An antibody Fv against the ribonuclease VapC

One lysine stands out at this site on the ribonuclease VapC from Euryarchaeota. It projects from a helix into the starting antibody Fv, forming a salt bridge with each chain while a tryptophan and an isoleucine lie against it. All structures and outcomes here are computed, so statements about binding describe modelled interfaces that no experiment has checked.

Target: MFLDTSAVIELFLGTEKGKRVLESIKEEEAFISIITYAEVAMWCKREGKDFEIWRENVEKITSVVDLDPQIAYDAANITFEAKQKDKSFGIIDGIILASARSVNQRLITKDKHFEGFSDVVIL

Starting design: VH: QVQLQQSGAEVKKPGESLKISCEASGYSFTDYWIGWVRQMPGKGLEWMGIIYPGDSDTRYSPPFQGQVTITADRSITTAYLEWSSLKASDTAMYYCAREGEFPAIGSFDPWGQGTLVTVSS VL: DIQMTQSPDSLAVSLGERATINCESSQTLQAKRVDIIDLAWYQQKPGQPPKLLISWGSFRLSGVPDRFSGSGSGTSFTLTISSLQAEDVAVYYCQQGLNDIYTFGQGTRLEIK

Computed backbone of the complex, before any changes:
């Protein structure tokens, strides 16, 4: 499975949805985008959370997918097509979904503007 | 600052009812499980049960099922532990505790200061 | 229910020496795919609530001194204090949380020799 930033934050907070993510991590390989590091770091600054403790611990249970030119091109294609139906679908959303597809993983997210993709699970 | 503030000590007689409270602050009350833990005088810790205030999903340790009631009031961010009829064997310290954030999922952080309940005739 | 058994019930250790506390579960607490262990360690000093030290078998919480470490696998787990300090005198509890059921060990009293 591939976790977006919204799913990773639920895991960090230990919410009910975060617990469901954790149980899935126990059963199958979990991936995150390198972009999620930046987004969680910003969230930690806003919320007064310790990013380094999070980073050390999450690296024990996830694999990071780097952004490369092929993922960037695929993200642009995904975003362009998705904007035809939902103008709020952004390039970061496209990068996340392209990254998930690059490792043949379904995307796990709280974000409802991913509804309608066959390879996305809404929490 | 995440805090759990419990109600004060209670002195009761057998057969009386009691409801003690745990007021939460500094976090989203509906997003975390809150549990209750008993510590009898000179004894260890015993998990009693847990509630998810977001939907009131409540789970009890088997020895406590039907012996106590755990509830939550979202409007005042408060969890409760209630006895309909106290027994002398209910004399103990009672802690509320929140289920922790990553990596503390499946454990308790923080804890309330405790409520001492004394039941004697 | 999962039974949690600590050993010893009490121990005395000289200042600066290593203290070792053991916990055994009646079932495995270890996840199959990742190194996650559904085990926590708590410190309780007289008149105080328990304090979480270690979660997931070995994950030290923020503000917990480096001398505290957790290890183990399967059904057998250890809390180690590498160099005992005076403020470490307490009762220590292990706890499991598998399947939303929480069970504490009976506790281990640690004293200075």
């Amino acid at each position: 499975m591939f976790l977006d930033t919204s799913a990773v934050i639920e895991l960090f907070l230990g919410t009910e949805k975060g617990k469901r993510v954790l149980e899935s991590i126990k059963e199958e390989e979990a991936f995150i985008s390198i972009i999620t590091y930046a987004e969680v770091a910003m969230w930690c600054k806003r919320e007064g959370k310790d990013f380094e403790i999070w980073r050390e611990n999450v690296e024990k249970i996830t694999s990071v997918v780097d952004l490369d030119p092929q993922i960037a091109y695929d993200a642009a294609n995904i975003t362009f097509e998705a904007k035809q139906k939902d103008k709020s679908f952004g390039i970061i959303d496209g990068i996340i979904l392209a990254s998930a597809r690059s490792v043949n993983q379904r995307l796990i997210t709280k974000d409802k503007h991913f509804e309608g993709f066959s390879d996305v699970v809404i929490l | 600052q995440v805090q759990l503030q419990q109600s004060g000590a209670e002195v009761k007689k057998p057969g009386e009812s009691l409801k003690i409270s745990c007021e939460a602050s500094g976090y989203s009350f509906t997003d975390y499980w809150i549990g209750w833990v008993r510590q009898m005088p000179g004894k260890g810790l015993e998990w009693m049960g847990i509630i998810y205030p977001g939907d009131s999903d409540t789970r009890y340790s088997p020895p406590f099922q039907g012996q106590v009631t755990i509830t939550a009031d979202r409007s005042i961010t408060t969890a409760y532990l209630e006895w309909s009829s106290l027994k002398a064997s209910d004399t103990a310290m009672y802690y509320c505790a929140r289920e922790g954030e990553f990596p503390a999922i499946g454990s308790f952080d923080p804890w309330g200061q405790g409520t001492l309940v004394t039941v004697s005739s | 229910d999962i039974q949690m058994t600590q050993s010893p019930d009490s121990l005395a250790v000289s200042l600066g020496e290593r203290a070792t506390i053991n916990c055994e579960s009646s079932q495995t607490l270890q996840a199959k795919r990742v190194d996650i262990i559904d085990l926590a360690w708590y410190q309780q000093k007289p008149g105080q609530p328990p304090k979480l030290l270690i979660s997931w078998g070995s994950f030290r919480l923020s503000g917990v001194p480096d001398r505290f470490s957790g290890s183990g696998s399967g059904t057998s787990f250890t809390l180690t204090i590498s160099s005992l300090q005076a403020e470490d005198v307490a009762v220590y509890y292990c706890q499991q949380g598998l399947n939303d059921i929480y069970t504490f060990g009976q506790g281990t009293r640690l004293e200075i020799k």

Numbering runs sequentially along each chain and follows no antibody scheme. Binder residues are marked VH or VL, and unmarked ones, such as that lysine, Lys19, belong to the target. Each variant is made from and compared with the parent, the best design so far.

VH Glu99Val replaces the CDR-H3 glutamate that pairs with Lys19. Predicted binding is about the same, and the starting design remains the parent. The valine finds no lasting contact, but VH Glu101 reaches Phe12 and VL Arg33 gains a hydrogen bond to the Ile61 backbone, which may offset the lost salt bridge.

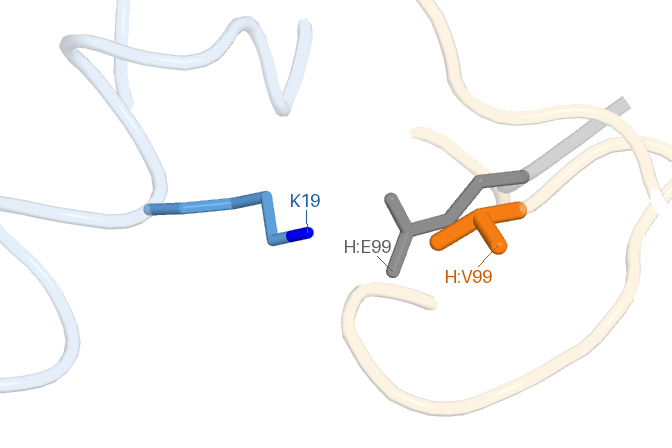
VH Glu99Val beside Lys19, with the old side chain gray, the new one orange and the target blue. These views use one predicted model apiece and draw its polar contacts as dashes; the text goes by what most predictions agree on, which may be fewer bonds.

VL Ser62Phe enlarges a CDR-L2 residue that only grazes Asp50. The variant ranks level with the parent and is set aside. The ring rests on Ile53, a contact that apparently adds little.

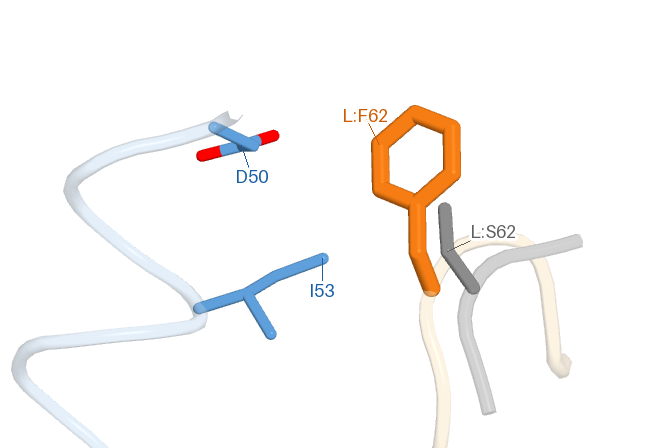
VL Ser62Phe with Asp50 and Ile53.

VH Phe102Leu + VH Ile105Asn + VL Ser62Trp changes that serine along with two hydrophobic residues of CDR-H3. VH Phe102 lies against Leu11, Phe12, Trp54, Asn57 and Ile61 and shares a backbone hydrogen bond with Phe12, while VH Ile105 touches Leu11, Gly14, Lys19 and Leu22. Computed binding hardly moves, and the parent stays. The leucine keeps only Leu11 and the asparagine only Leu22, but the tryptophan spreads over Phe12, Lys49, Asp50 and Ile53. Gains in one loop may balance losses in the other.

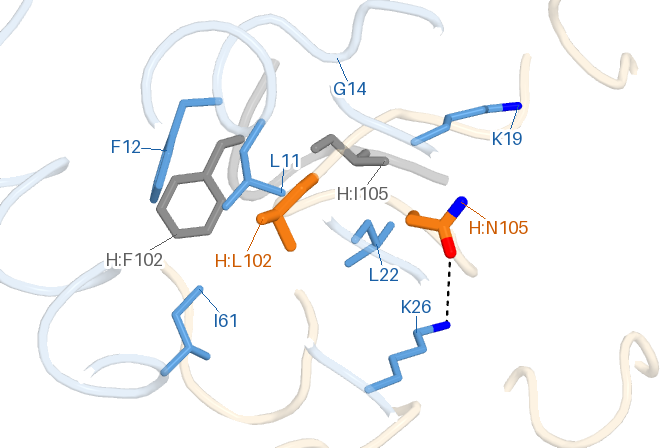
VH Phe102Leu + VH Ile105Asn near Leu11, Phe12, Lys19 and Leu22.

VL Phe59Tyr adds a hydroxyl to a CDR-L2 ring touching Asn57 and Lys60. Predicted affinity is higher, and this variant becomes the parent. The tyrosine touches only Asn57, so the contacts do not explain the gain, although a hydroxyl plausibly suits this polar stretch.

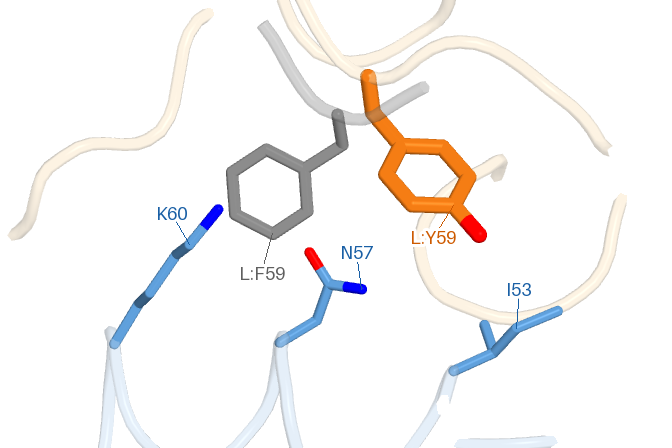
VL Phe59Tyr with Ile53, Asn57 and Lys60.

VH Glu101Asn + VH Phe102Ile + VL Tyr59Phe alters a CDR-H3 glutamate paired with Lys49, the ring on the patch around Leu11 and Phe12, and the tyrosine on Asn57. The combination ranks worse and is dropped. The asparagine touches Leu13, the isoleucine retains Phe12, Asn57 and the backbone bond, and the restored phenylalanine meets Lys60. Undoing the previous gain probably contributes, but the three effects cannot be separated here.

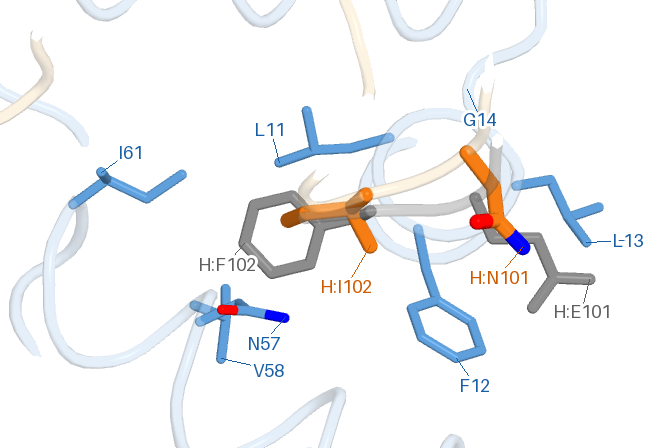
VH Glu101Asn + VH Phe102Ile near Leu11, Phe12, Leu13 and Asn57.

In VH Tyr52Leu + VH Phe102Ile + VH Pro103Val, the same isoleucine accompanies replacements of a CDR-H2 tyrosine on Thr15 and Glu16 and a CDR-H3 proline on Asn57. Computed binding goes up, and all three are carried forward. The leucine touches Glu16, the valine Asn57, and the isoleucine Leu11, Phe12 and Asn57, with its backbone bond intact. In CDR-H1, VH Asp31 gains a backbone hydrogen bond with Glu16 and VH Tyr32 adds Gly14 and Thr15. Among the contacts lost is the salt bridge from VH Glu101 to Lys49. The loops may settle better against the target, though no single replacement can be credited.

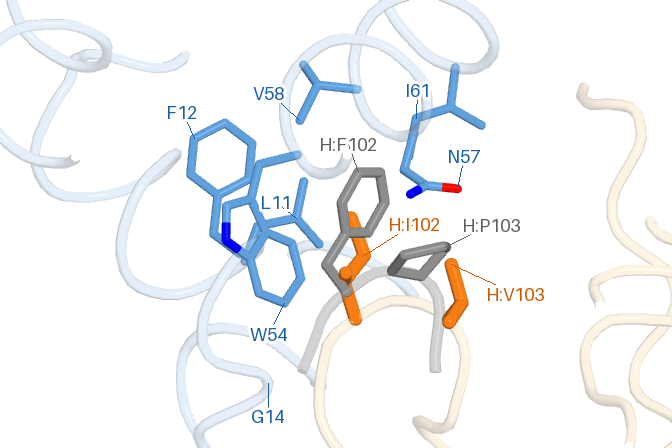
VH Phe102Ile + VH Pro103Val near Leu11, Phe12, Trp54 and Asn57.

VH Glu101Asn now comes alone, at a glutamate that touches only Leu13. By the model, the variant is more likely to bind, and it becomes the parent. The asparagine makes the same contact. A neutral amide probably costs less to hold against a leucine than a carboxylate without a partner.

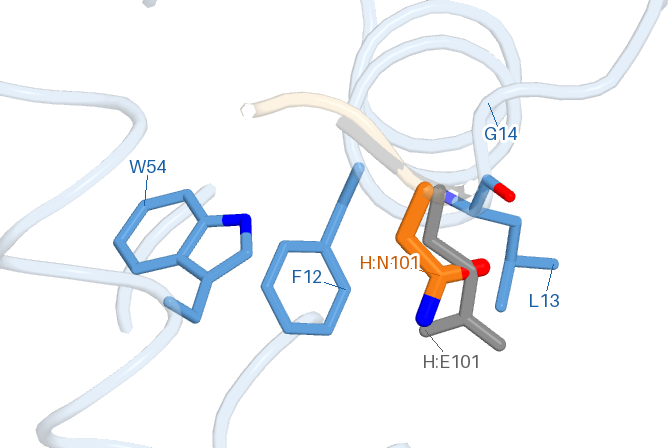
VH Glu101Asn with Phe12, Leu13, Gly14 and Trp54.

VL Arg33Asn shortens a CDR-L1 residue that runs along Lys26 to Glu29 and hydrogen bonds to the backbone of Ile25 and Glu28. Predicted affinity is essentially unchanged, so the arginine stays. The asparagine keeps both bonds, adds a backbone bond with Lys26 and gives up Glu29. Hydrogen bonding seems to matter more here than positive charge.

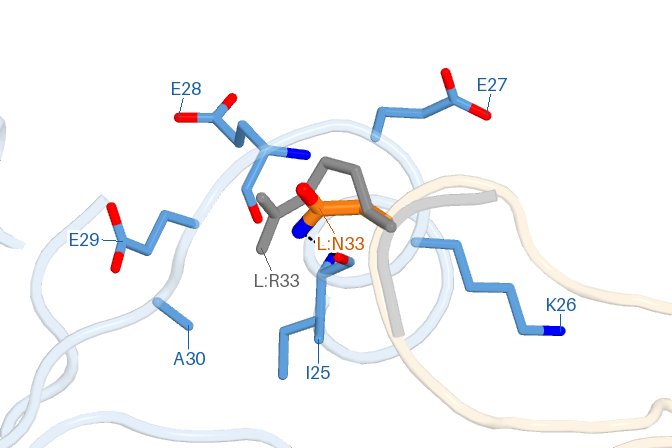
VL Arg33Asn with the target segment from Ile25 to Ala30.

VL Trp56Glu puts an acid in place of the CDR-L2 tryptophan lying against Lys60. Predicted binding is weaker, and the parent stands. The glutamate scarcely reaches the lysine and forms no salt bridge. VH Val103 leaves Asn57, and VL Tyr59 loses the hydrogen bonds to Glu56 and Asn57 that it makes in the current parent. The broad ring may support this whole side of the interface.

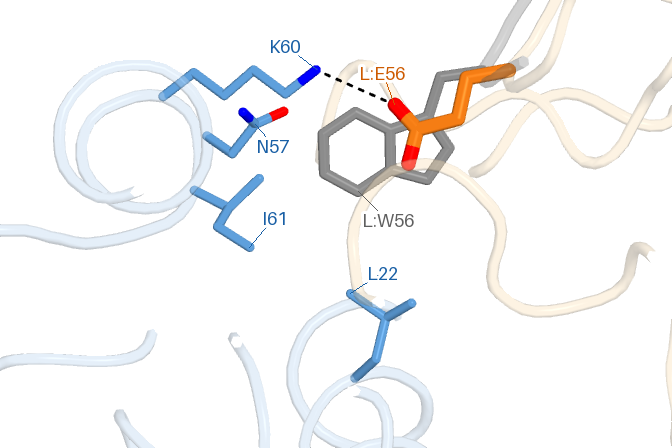
VL Trp56Glu with Leu22, Asn57, Lys60 and Ile61.

VH Tyr32Trp enlarges the CDR-H1 ring that covers Leu13, Gly14 and Thr15 and hydrogen bonds to the Leu13 backbone. This variant ranks far worse and is discarded. The model cannot place it reliably on the target, so its contacts are unknown. An indole may be too bulky, or unable to reproduce the tyrosine's bond.

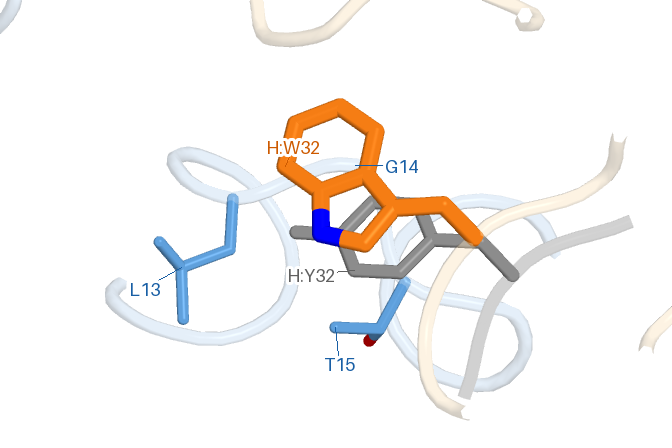
VH Tyr32Trp with Leu13, Gly14 and Thr15.

VH Leu52Arg brings a positive charge to the position touching Glu16. Computed binding goes down, and the leucine is retained. The arginine does form a salt bridge with Glu16, but it also approaches Arg20, and repulsion there may outweigh the new pairing.

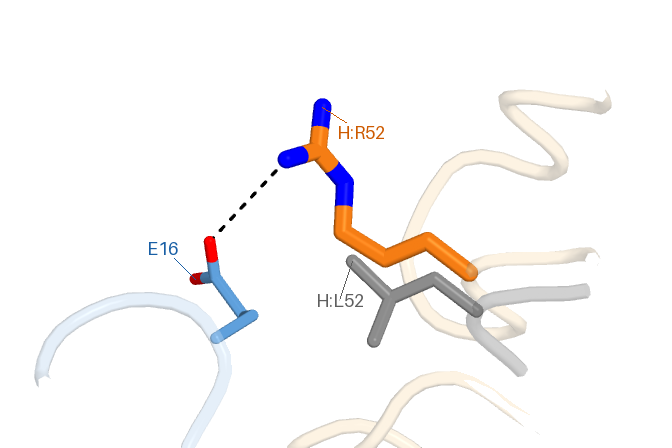
VH Leu52Arg beside Glu16.

VH Leu52Tyr + VH Asn101Ser + VH Ile102Phe restores two original rings and shortens the asparagine. In the parent, the leucine touches Glu16, the asparagine Leu13, and the isoleucine Leu11, Phe12 and Asn57. Predicted affinity is lower, and none of the three is kept. The tyrosine stays on Glu16, the serine bonds to the Leu13 backbone, and the phenylalanine adds Trp54 and Ile61 but lacks the backbone bond with Phe12. VL Trp56 leaves Lys60 and VL Tyr59 loses both hydrogen bonds, so the wider packing may come at the expense of the fit nearby.

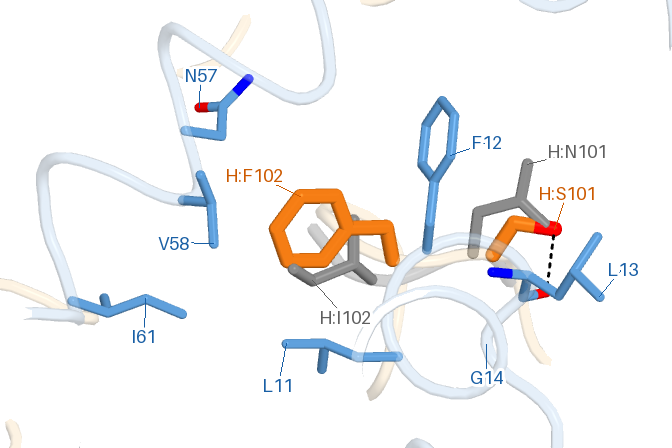
VH Asn101Ser + VH Ile102Phe near Leu11, Phe12, Leu13 and Ile61.

VH Ile102Tyr + VH Ile105Leu + VL Arg33Asn changes the isoleucine on Leu11, Phe12 and Asn57, the isoleucine on Gly14, Lys19 and Leu22, and the arginine bonded to Ile25 and Glu28. Predicted binding is much weaker, leaving the parent in place. The tyrosine reaches Ile53 and Trp54 but loses Leu11 and the Phe12 backbone bond. The leucine keeps its predecessor's partners, and the asparagine bonds instead to the backbone of Lys26 and Glu27. VL Trp56 and VL Tyr59 suffer the same losses as in the previous variant. A large, polar-tipped ring on a hydrophobic patch is a plausible cause, though it is not tested alone.

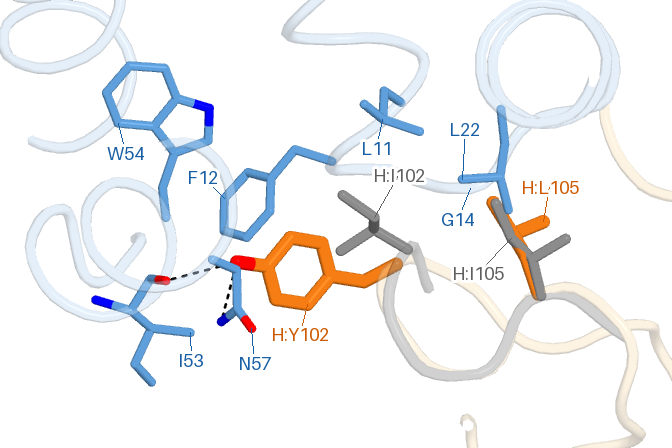
VH Ile102Tyr + VH Ile105Leu near Leu11, Phe12, Leu22 and Trp54.

VH Glu99Leu returns to the glutamate paired with Lys19. The variant is less likely to bind, by the model, and is not adopted. The leucine touches the lysine without balancing its charge, and the VL Trp56 contact and VL Tyr59 bonds again disappear. Since valine is tolerated here in the starting design, the cost may depend on how the surrounding interface adjusts to losing the salt bridge.

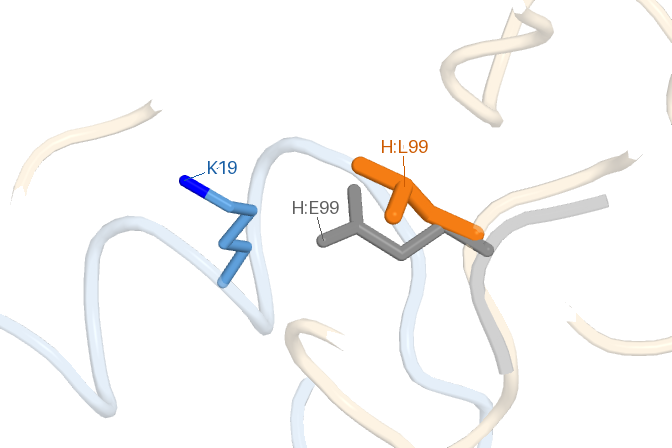
VH Glu99Leu beside Lys19.

VL Ile36Tyr places a ring at the CDR-L1 position that touches Ile61. Computed binding goes down sharply, and the isoleucine stays. The tyrosine lies on Leu22 and Lys26 instead, and VL Tyr59 loses both hydrogen bonds. The larger side chain probably fits poorly beside Ile61 and displaces the light chain.

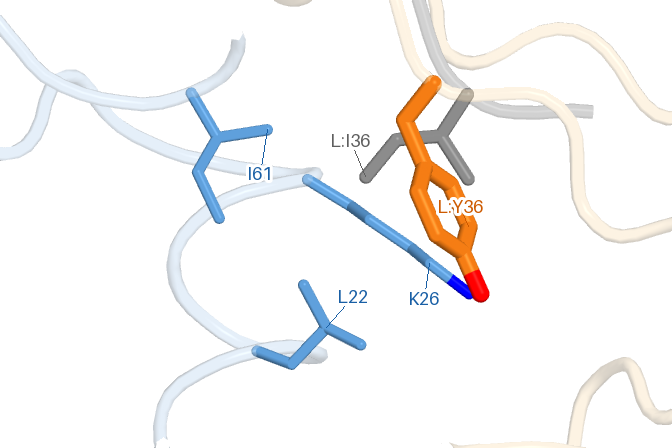
VL Ile36Tyr with Leu22, Lys26 and Ile61.

VH Gly100Ala adds a methyl group where CDR-H3 just brushes Gly14. It ranks worse than the parent and is rejected. The alanine's contact is equally faint, while VH Tyr32 and VH Asn101 lose their packing against Leu13 and VH Ile102 leaves Leu11. Glycine may permit a loop shape that seats these neighbours.

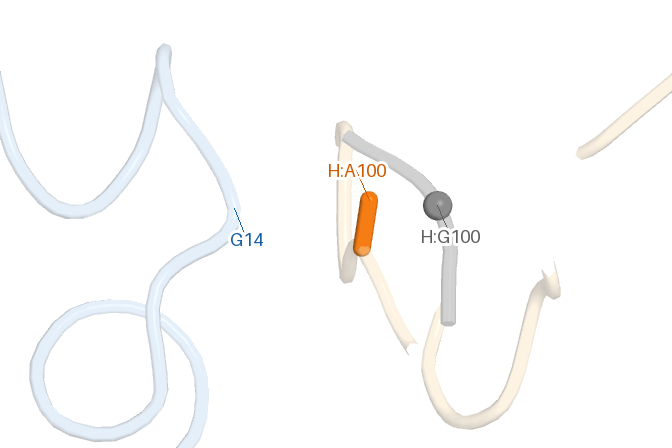
VH Gly100Ala beside Gly14.

The best design overall carries VH Tyr52Leu + VH Glu101Asn + VH Phe102Ile + VH Pro103Val + VL Phe59Tyr. It ranks far better than the starting design, and its interface is predicted with confidence.

Final design: VH: QVQLQQSGAEVKKPGESLKISCEASGYSFTDYWIGWVRQMPGKGLEWMGIILPGDSDTRYSPPFQGQVTITADRSITTAYLEWSSLKASDTAMYYCAREGNIVAIGSFDPWGQGTLVTVSS VL: DIQMTQSPDSLAVSLGERATINCESSQTLQAKRVDIIDLAWYQQKPGQPPKLLISWGSYRLSGVPDRFSGSGSGTSFTLTISSLQAEDVAVYYCQQGLNDIYTFGQGTRLEIK

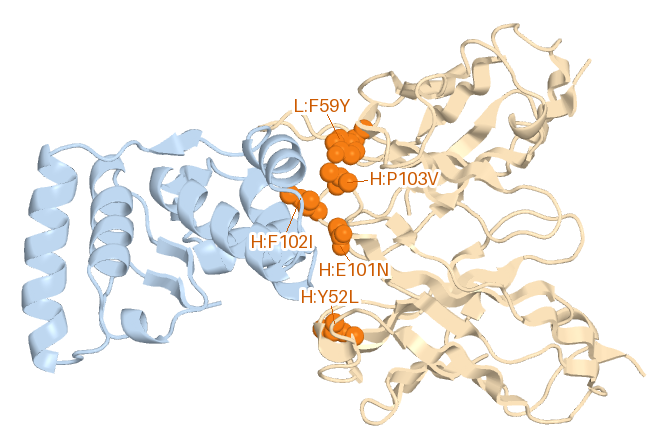
The final complex, with the target pale blue, the binder pale orange and the side chains that differ from the start as orange spheres.

The predictions favor a binder that follows the target backbone closely from Leu11 to Glu16. VH Asp31, VH Tyr32 and VH Ile102 supply the hydrogen bonds, with glycine preferred at VH 100 and a neutral amide at VH 101 once no salt bridge is made there. Medium-sized aliphatic residues at VH 52, 102 and 103 are favored as a set. Lys19 is met by two acids, VH Glu99 and VL Asp100, by a hydrogen bond from VL Tyr102 and by the hydrophobic VH Ile105.

Elsewhere on the light chain, the predictions favor a hydrogen bond donor at VL 33, a compact hydrophobic residue at VL 36 against Ile61, tryptophan at VL 56 against Lys60, and tyrosine at VL 59 beside Glu56 and Asn57. Most variants that rank below the final design lose one or both of that tyrosine's hydrogen bonds, even when the replacement is on the other chain. The changes to avoid, by the model, are added bulk at VH 32, VH 100 or VL 36, and a charge at VH 52 or VL 56 whose only merit is an opposite charge nearby.